The target is a CBS domain-containing protein from Desulfobacterales.

Target sequence, possibly one domain of the protein: MESCKVKTVLMPFSSGVSLDYAVTPEDRLTHAVQLMLLYGINRIAVVKNGHPMGIVRLDDALEKLGLKKYV

Starting nanobody, numbered sequentially along the chain: EVQLVESGGGLVQPGGSLRLSCAASGRISSGGVMGWYRQAPGKGRELVAGIMVGLSLAGYADSVKGRFTISRDNAKNTLYLQMNSLRPEDTAVYYCAFRKRFGDTPSESNWDYWGQGTLVTVSS

The two are predicted to dock like this:
């Protein structure tokens, strides 16, 4: 649970996702969830060295972490 | 509904600590987020920290990471913000808020309920 990385649930970009709020593929998945909860967004951009890599969906991240039943 | 009342603000010297409280009345549902915003004089509101109700999953703005800790006591229906290593730039009115909705971009309008605020002044 706690050691999953963002890259494990990376999805292609979709419309409406800002690059102003981003994580990296190597960040802990819990970090991405924490930011999405903080900002109230259901998708967050993933960038590496200034290059967009995709997005993480909140639902996918929660499911991967075994937390979906709590929301 | 929900009413939120902040307390614990005050005057503190740089390097000091304060603990803010936000007493909630009404139903604070699991799956929602309680959070703290702050507004410095002459500036817009900025998001400080948020915590998911029902879990100890919390997020922090970069400017406060490592110094501030958000927590919640479910039995008391109360949200806390422990602020350590305070700096003059932390001077602001701090607001408690509660949100159940998620959108495509961050927005203050996504928060359903707000408190009246508590003033924190960090000055020598």
């Amino acid at each position: 649970m706690e050691s999953c990385k963002v890259k494990t649930v990376l999805m292609p970009f979709s419309s409406g996702v800002s690059l102003d709020y981003a994580v990296t593929p190597e960040d802990r998945l819990t970090h991405a969830v924490q930011l999405m909860l903080l900002y109230g967004i259901n998708r967050i951009a993933v960038v590496k060295n200034g290059h967009p890599m995709g997005i993480v969906r909140l639902d996918d991240a929660l499911e991967k972490l075994g937390l979906k039943k709590y929301v | 509904e929900v009413q939120l009342v902040e307390s614990g603000g005050g005057l503190v010297q740089p390097g000091g600590s304060l603990r803010l409280s936000c007493a909630a009345s009404g139903r604070i549902s699991s799956g929602g987020v309680m959070g703290w915003y702050r507004q410095a004089p002459g500036k817009g509101r900025e998001l400080v920290a948020g915590i998911m109700v029902g879990l100890s999953l919390a997020g922090y703005a970069d400017s406060v990471k490592g110094r501030f800790t958000i927590s919640r006591d479910n039995a008391k229906n109360t949200l806390y913000l422990q602020m350590n290593s305070l700096r003059p730039e932390d001077t602001a009115v701090y607001y408690c808020a509660f949100r159940k909705r998620f959108g495509d971009t961050p927005s203050e309008s996504n928060w359903d309920y707000w408190g009246q605020g508590t003033l924190v002044t960090v000055s020598s």

Every structure here is a model, and every statement about binding is a prediction computed from the modeled interface, not a measurement.

The first candidate combines R99→P and G103→N in the binder's CDR3, and predicted affinity falls. In the starting design, R99 hydrogen-bonds to the backbone of target L37 and rests on G40, while G103 pairs backbone to backbone with target G40 and N42. The altered binder cannot be placed reliably. Proline may distort the loop, but the two effects cannot be separated.

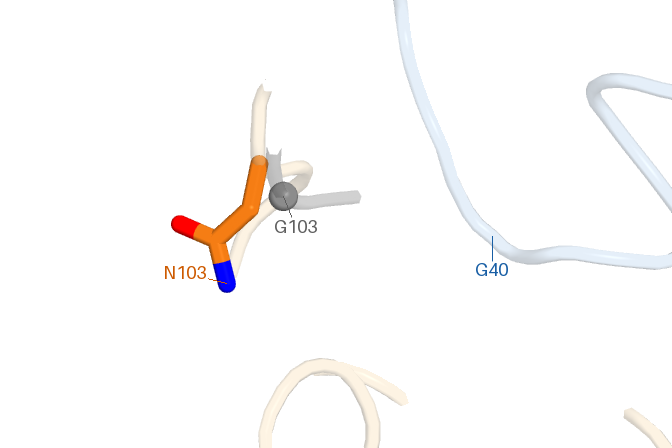
G103→N near target G40, with the old side chain gray, the new one orange and the target's residues blue. Dashes in these pictures mark polar contacts in a single prediction; a bond that most other predictions lack is treated as absent in the text.

Pairing A58→L with G59→D in CDR2 reduces predicted binding. Binder A58 originally hydrogen-bonds through its backbone to target Q34, and G59 grazes Q34 and L38. With both enlarged, the model finds no dependable arrangement. Extra bulk or charge may be awkward so close to the target helix.

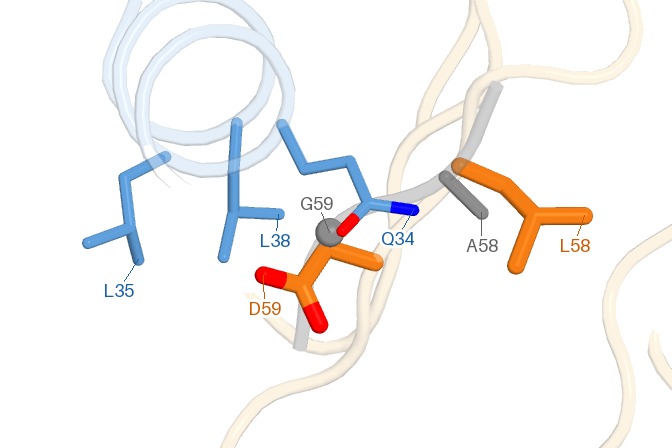
G59→D and A58→L beside target Q34, L35 and L38.

L57→I in CDR2 and G103→T in CDR3 together bring a predicted gain. Binder L57 only brushes target V33, L37 and L67, whereas isoleucine, branched nearer the backbone, packs against target T30, V33 and Q34. T103 keeps the backbone bonds to G40 and N42, and binder M52 adds contact with target L62. Closer packing is a plausible cause, though neither change is tested alone. This candidate becomes the baseline.

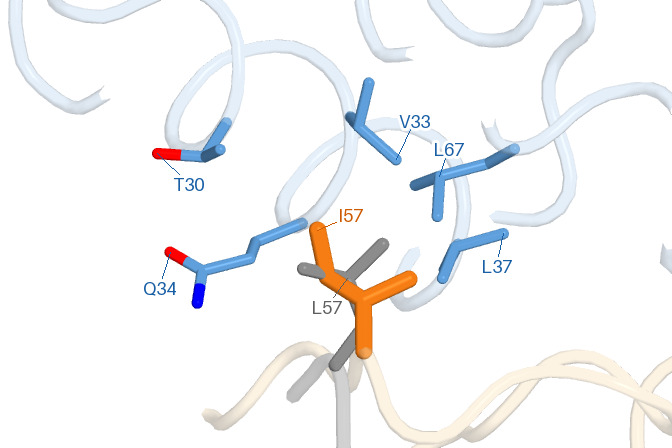
L57→I among target T30, V33, Q34, L37 and L67.

With I57→Q and F102→L, predicted affinity falls. Glutamine leaves the isoleucine's patch for target L67. In CDR3, leucine retains target G40, I41 and N42 and makes a backbone bond to N42, but misses L37 and L58, which phenylalanine reaches. Binder M52 and L55 also lose contact with target V71. Either change could be responsible, since both give up hydrophobic packing.

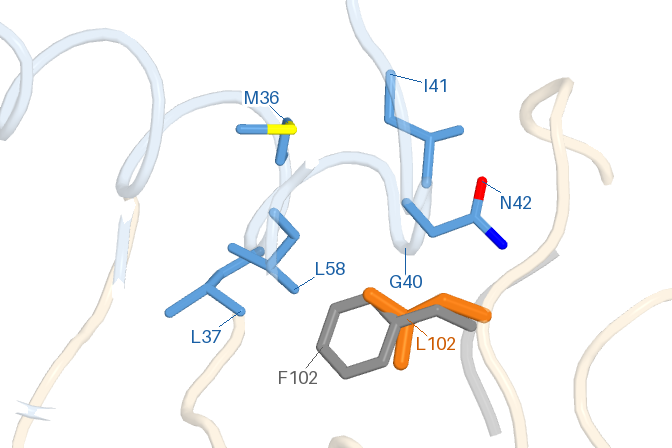
F102→L with target L37, G40, I41, N42 and L58.

Shortening a CDR2 side chain through L55→V produces a predicted loss. Leucine spans target L67, Y70 and V71, while valine reaches only L67. Binder I57 picks up target L37, but that apparently does not compensate. Position 55 seems to need length as well as hydrophobicity.

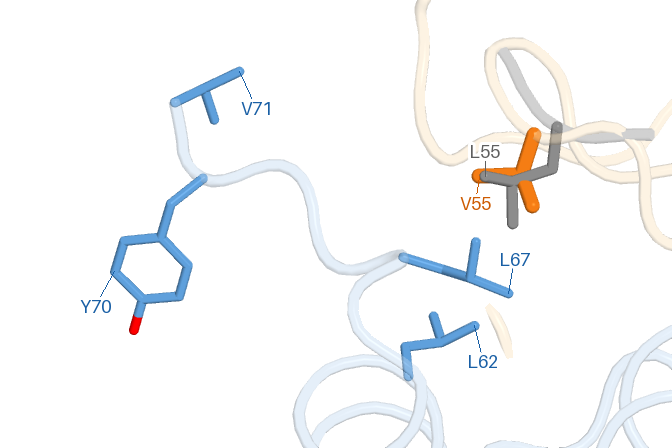
L55→V facing target L62, L67, Y70 and V71.

The next candidate carries I57→S, and predicted binding is sharply reduced. Small, polar serine abandons target T30, V33 and Q34 and merely skims L37 and L67. Binder M52 also trades target L37, L62 and V71 for K69. The isoleucine likely both covers its own patch and helps seat the rest of CDR2.

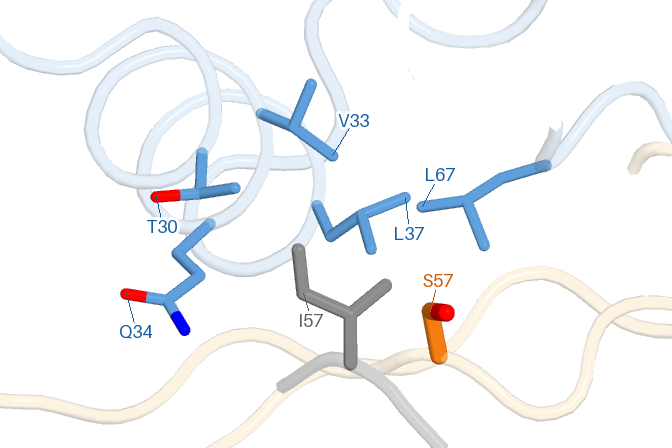
I57→S near target T30, V33, Q34, L37 and L67.

Combining I57→Q with G59→I gives a large predicted loss. The baseline has I57 against the target helix and G59 lightly touching Q34, L37 and L38, but this candidate's position is too uncertain for contacts to be read. Lost hydrophobic packing at 57 and crowding at 59 are both possible causes.

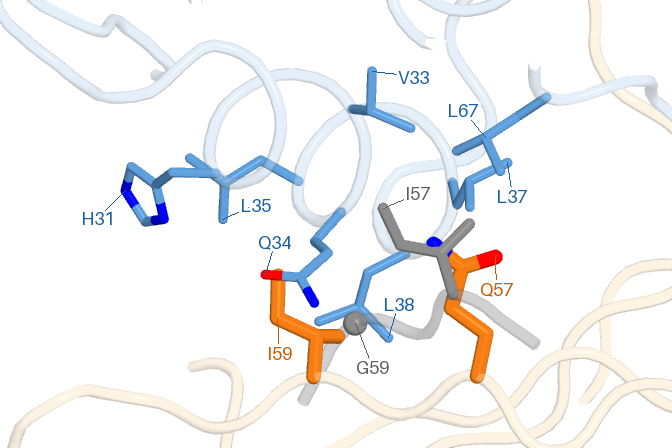
G59→I and I57→Q along target V33, Q34, L37 and L38.

When G59→W is tried alone, predicted affinity falls. Tryptophan packs against target Q34 and L38, which glycine only grazes, and binder V33 gains target L37. However, binder I57 loses Q34 and M52 loses V71. The large ring appears to win its contacts at the expense of its neighbors' fit.

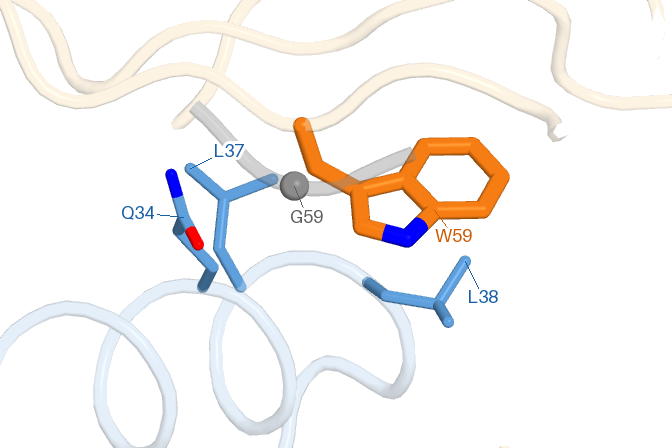
G59→W against target Q34, L37 and L38.

In CDR3, D104→Y leads to a predicted loss. Aspartate forms a salt bridge with target R43. Tyrosine still hydrogen-bonds to that arginine and packs against it and G16, but carries no charge. The charge pair is probably worth more here than the added surface.

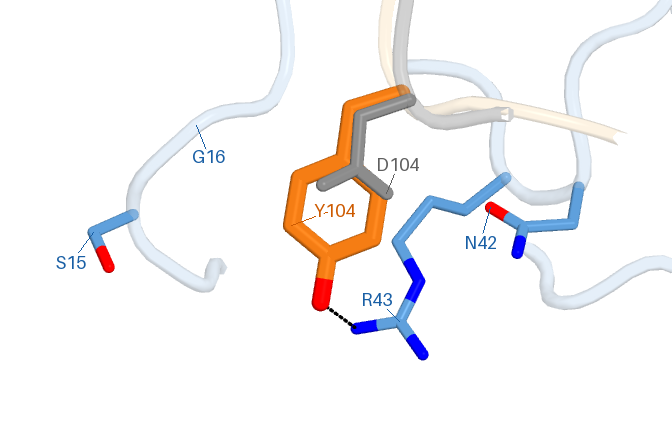
D104→Y with target G16, N42 and R43.

Predicted affinity drops steeply for G50→S together with R99→F. In the baseline, G50 in CDR2 lies just within reach of target L37 and L38, and R99 leans on target G40 and bonds to its backbone. No trustworthy complex emerges, so the contacts cannot show which change does the damage.

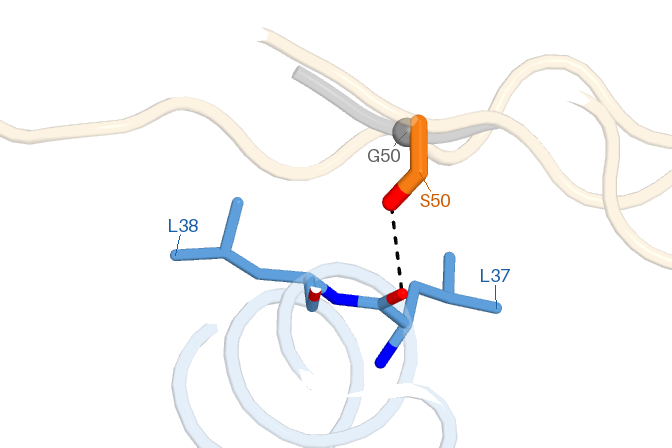
G50→S beside target L37 and L38.

A58→Y, made alone in CDR2, greatly reduces predicted binding. The baseline's alanine makes only glancing contact with target Q34 and L37, and with tyrosine the binder has no well-defined placement. Light contact need not mean spare room: this site may be too tight for a ring.

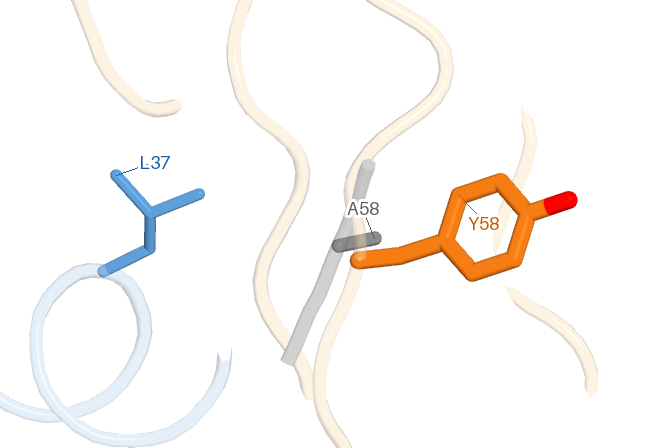
A58→Y next to target L37.

Reversing a charge with R99→E causes a large predicted loss. Arginine donates a hydrogen bond to the backbone of target G40, while the glutamate version cannot be docked with any certainty. A negative charge may sit poorly near backbone carbonyl oxygens, though no modeled contact confirms this.

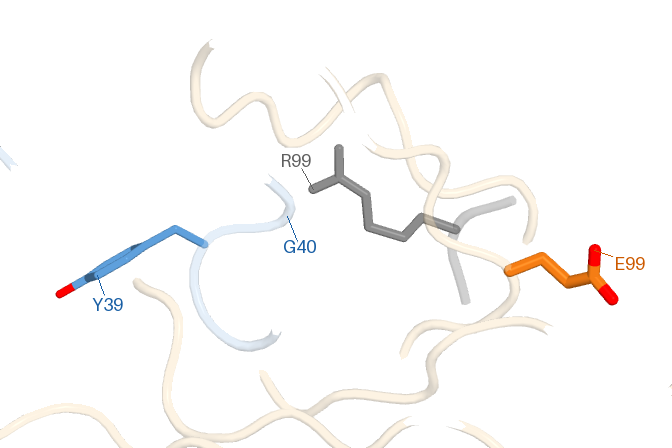
R99→E near target Y39 and G40.

With A58→L on its own, predicted affinity falls sharply. Alanine's light touch on target Q34 and L37 again gives way to an unresolved complex. Because leucine and tyrosine both have this effect, size is a likelier problem than either one's particular chemistry.

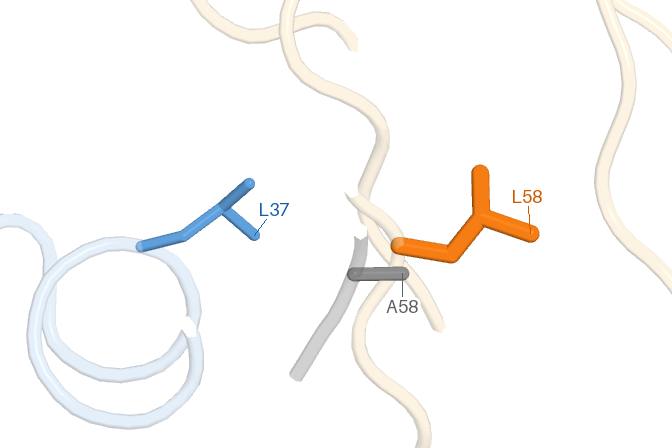
A58→L next to target L37.

V33→N in the binder's CDR1 yields a large predicted gain. Valine just reaches target L37, and asparagine is only lightly in touch with L37 and G40, so direct contacts explain little. Elsewhere, binder R99 adds a hydrogen bond to the backbone of target Y39, D104 adds one to N42, and L55 gains L62, although M52 loses L37 and L55 loses Y70. Asparagine may help indirectly by settling CDR3 against the target loop. The change joins the baseline.

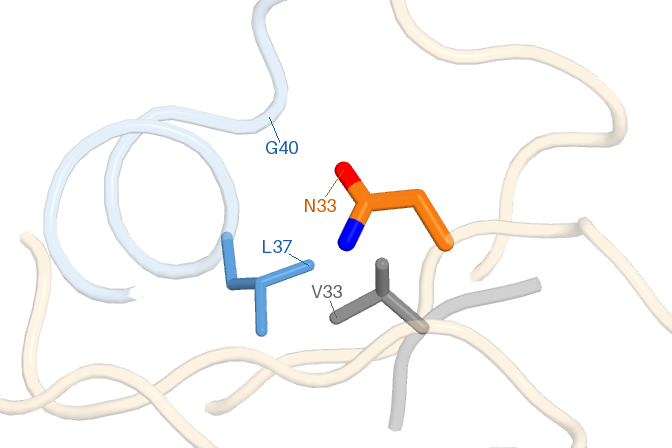
Binder V33→N near target L37 and G40.

On this background, R99→H improves predicted binding. Arginine bonds to the backbone of target Y39 and G40, yet histidine holds no lasting contact with the target. Meanwhile binder L55 regains target Y70, and I57 gains contact with T30. A compact, largely neutral side chain may let the loops seat better. Arginine's bonds are evidently dispensable here, so their removal alone may not explain the earlier losses at 99. H99 is carried into the baseline.

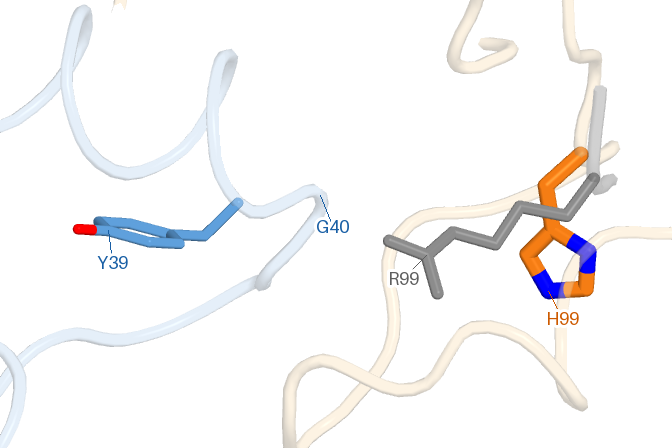
R99→H near target Y39 and G40.

For D104→T, predicted binding is reduced. The hydrogen bond to target N42 and the salt bridge to R43 both disappear, leaving threonine loosely beside G16, I41, N42 and R43. Binder M52 and L55 also slip off target V71, and I57 off T30. As with tyrosine, the missing negative charge is the likely cause.

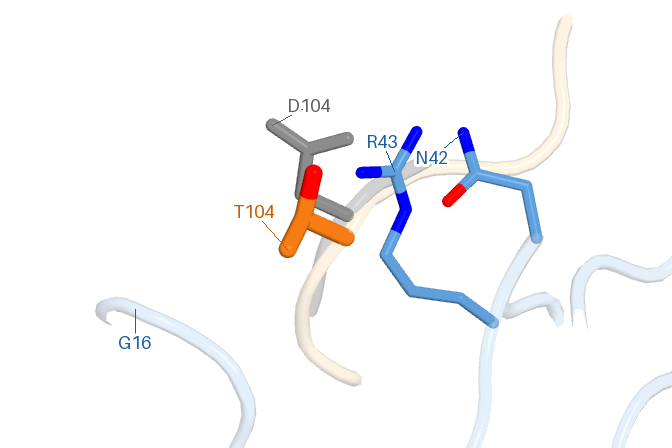
D104→T with target G16, N42 and R43.

Placing a ring in CDR2 with G54→F makes predicted affinity fall steeply. Glycine skims target Y70 and V71, and phenylalanine manages only faint contact with Y70. Binder M52 exchanges target L58 and V71 for L37, and L55 loses L62, although H99 gains G40. The loop may need glycine's small size or backbone freedom to present its hydrophobic residues.

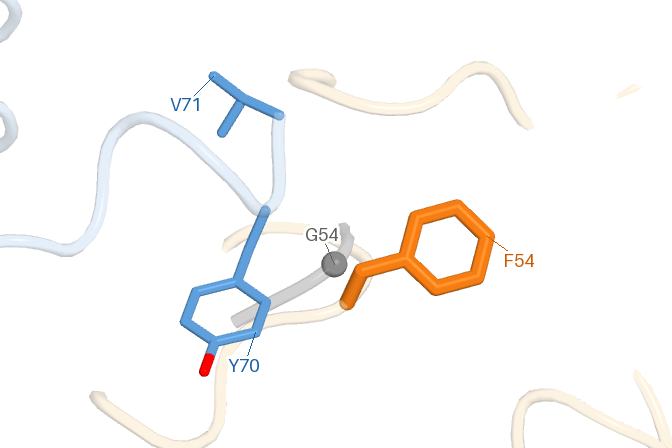
G54→F beside target Y70 and V71.

The best design overall carries V33→N, L57→I, R99→H and G103→T. Its predicted binding is greatly improved over the start, and its interface is modeled with confidence.

Final sequence: EVQLVESGGGLVQPGGSLRLSCAASGRISSGGNMGWYRQAPGKGRELVAGIMVGLSIAGYADSVKGRFTISRDNAKNTLYLQMNSLRPEDTAVYYCAFHKRFTDTPSESNWDYWGQGTLVTVSS

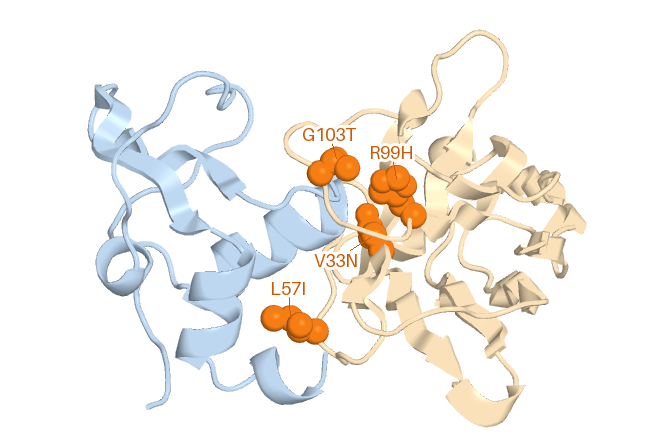
The final complex, with the target pale blue, the binder pale orange and the side chains that differ from the start as orange spheres.

The predictions favor a binder that covers the target's helices with well-fitted hydrophobic side chains. In CDR2, M52 and a full-length leucine at 55 share the target surface formed by L58, L62, Y70 and V71, while isoleucine at 57 fits target T30, V33 and Q34. Binder F102 spans target L37, I41 and L58. Framework L47 and CDR3 P106, both untested, flank target Y39.

Along the target loop from G40 to R43, the models favor polar pairing: backbone hydrogen bonds from binder positions 102 and 103, and aspartate at 104 to meet N42 and R43. Asparagine at binder position 33 and histidine at 99 are preferred despite little direct contact, probably for how they support the loops.

The predictions disfavor bulk at binder positions 54, 58 and 59, where glycine or alanine fares best. They also argue against a shorter side chain at 55, a small polar one at 57, glutamate at 99 and loss of the negative charge at 104.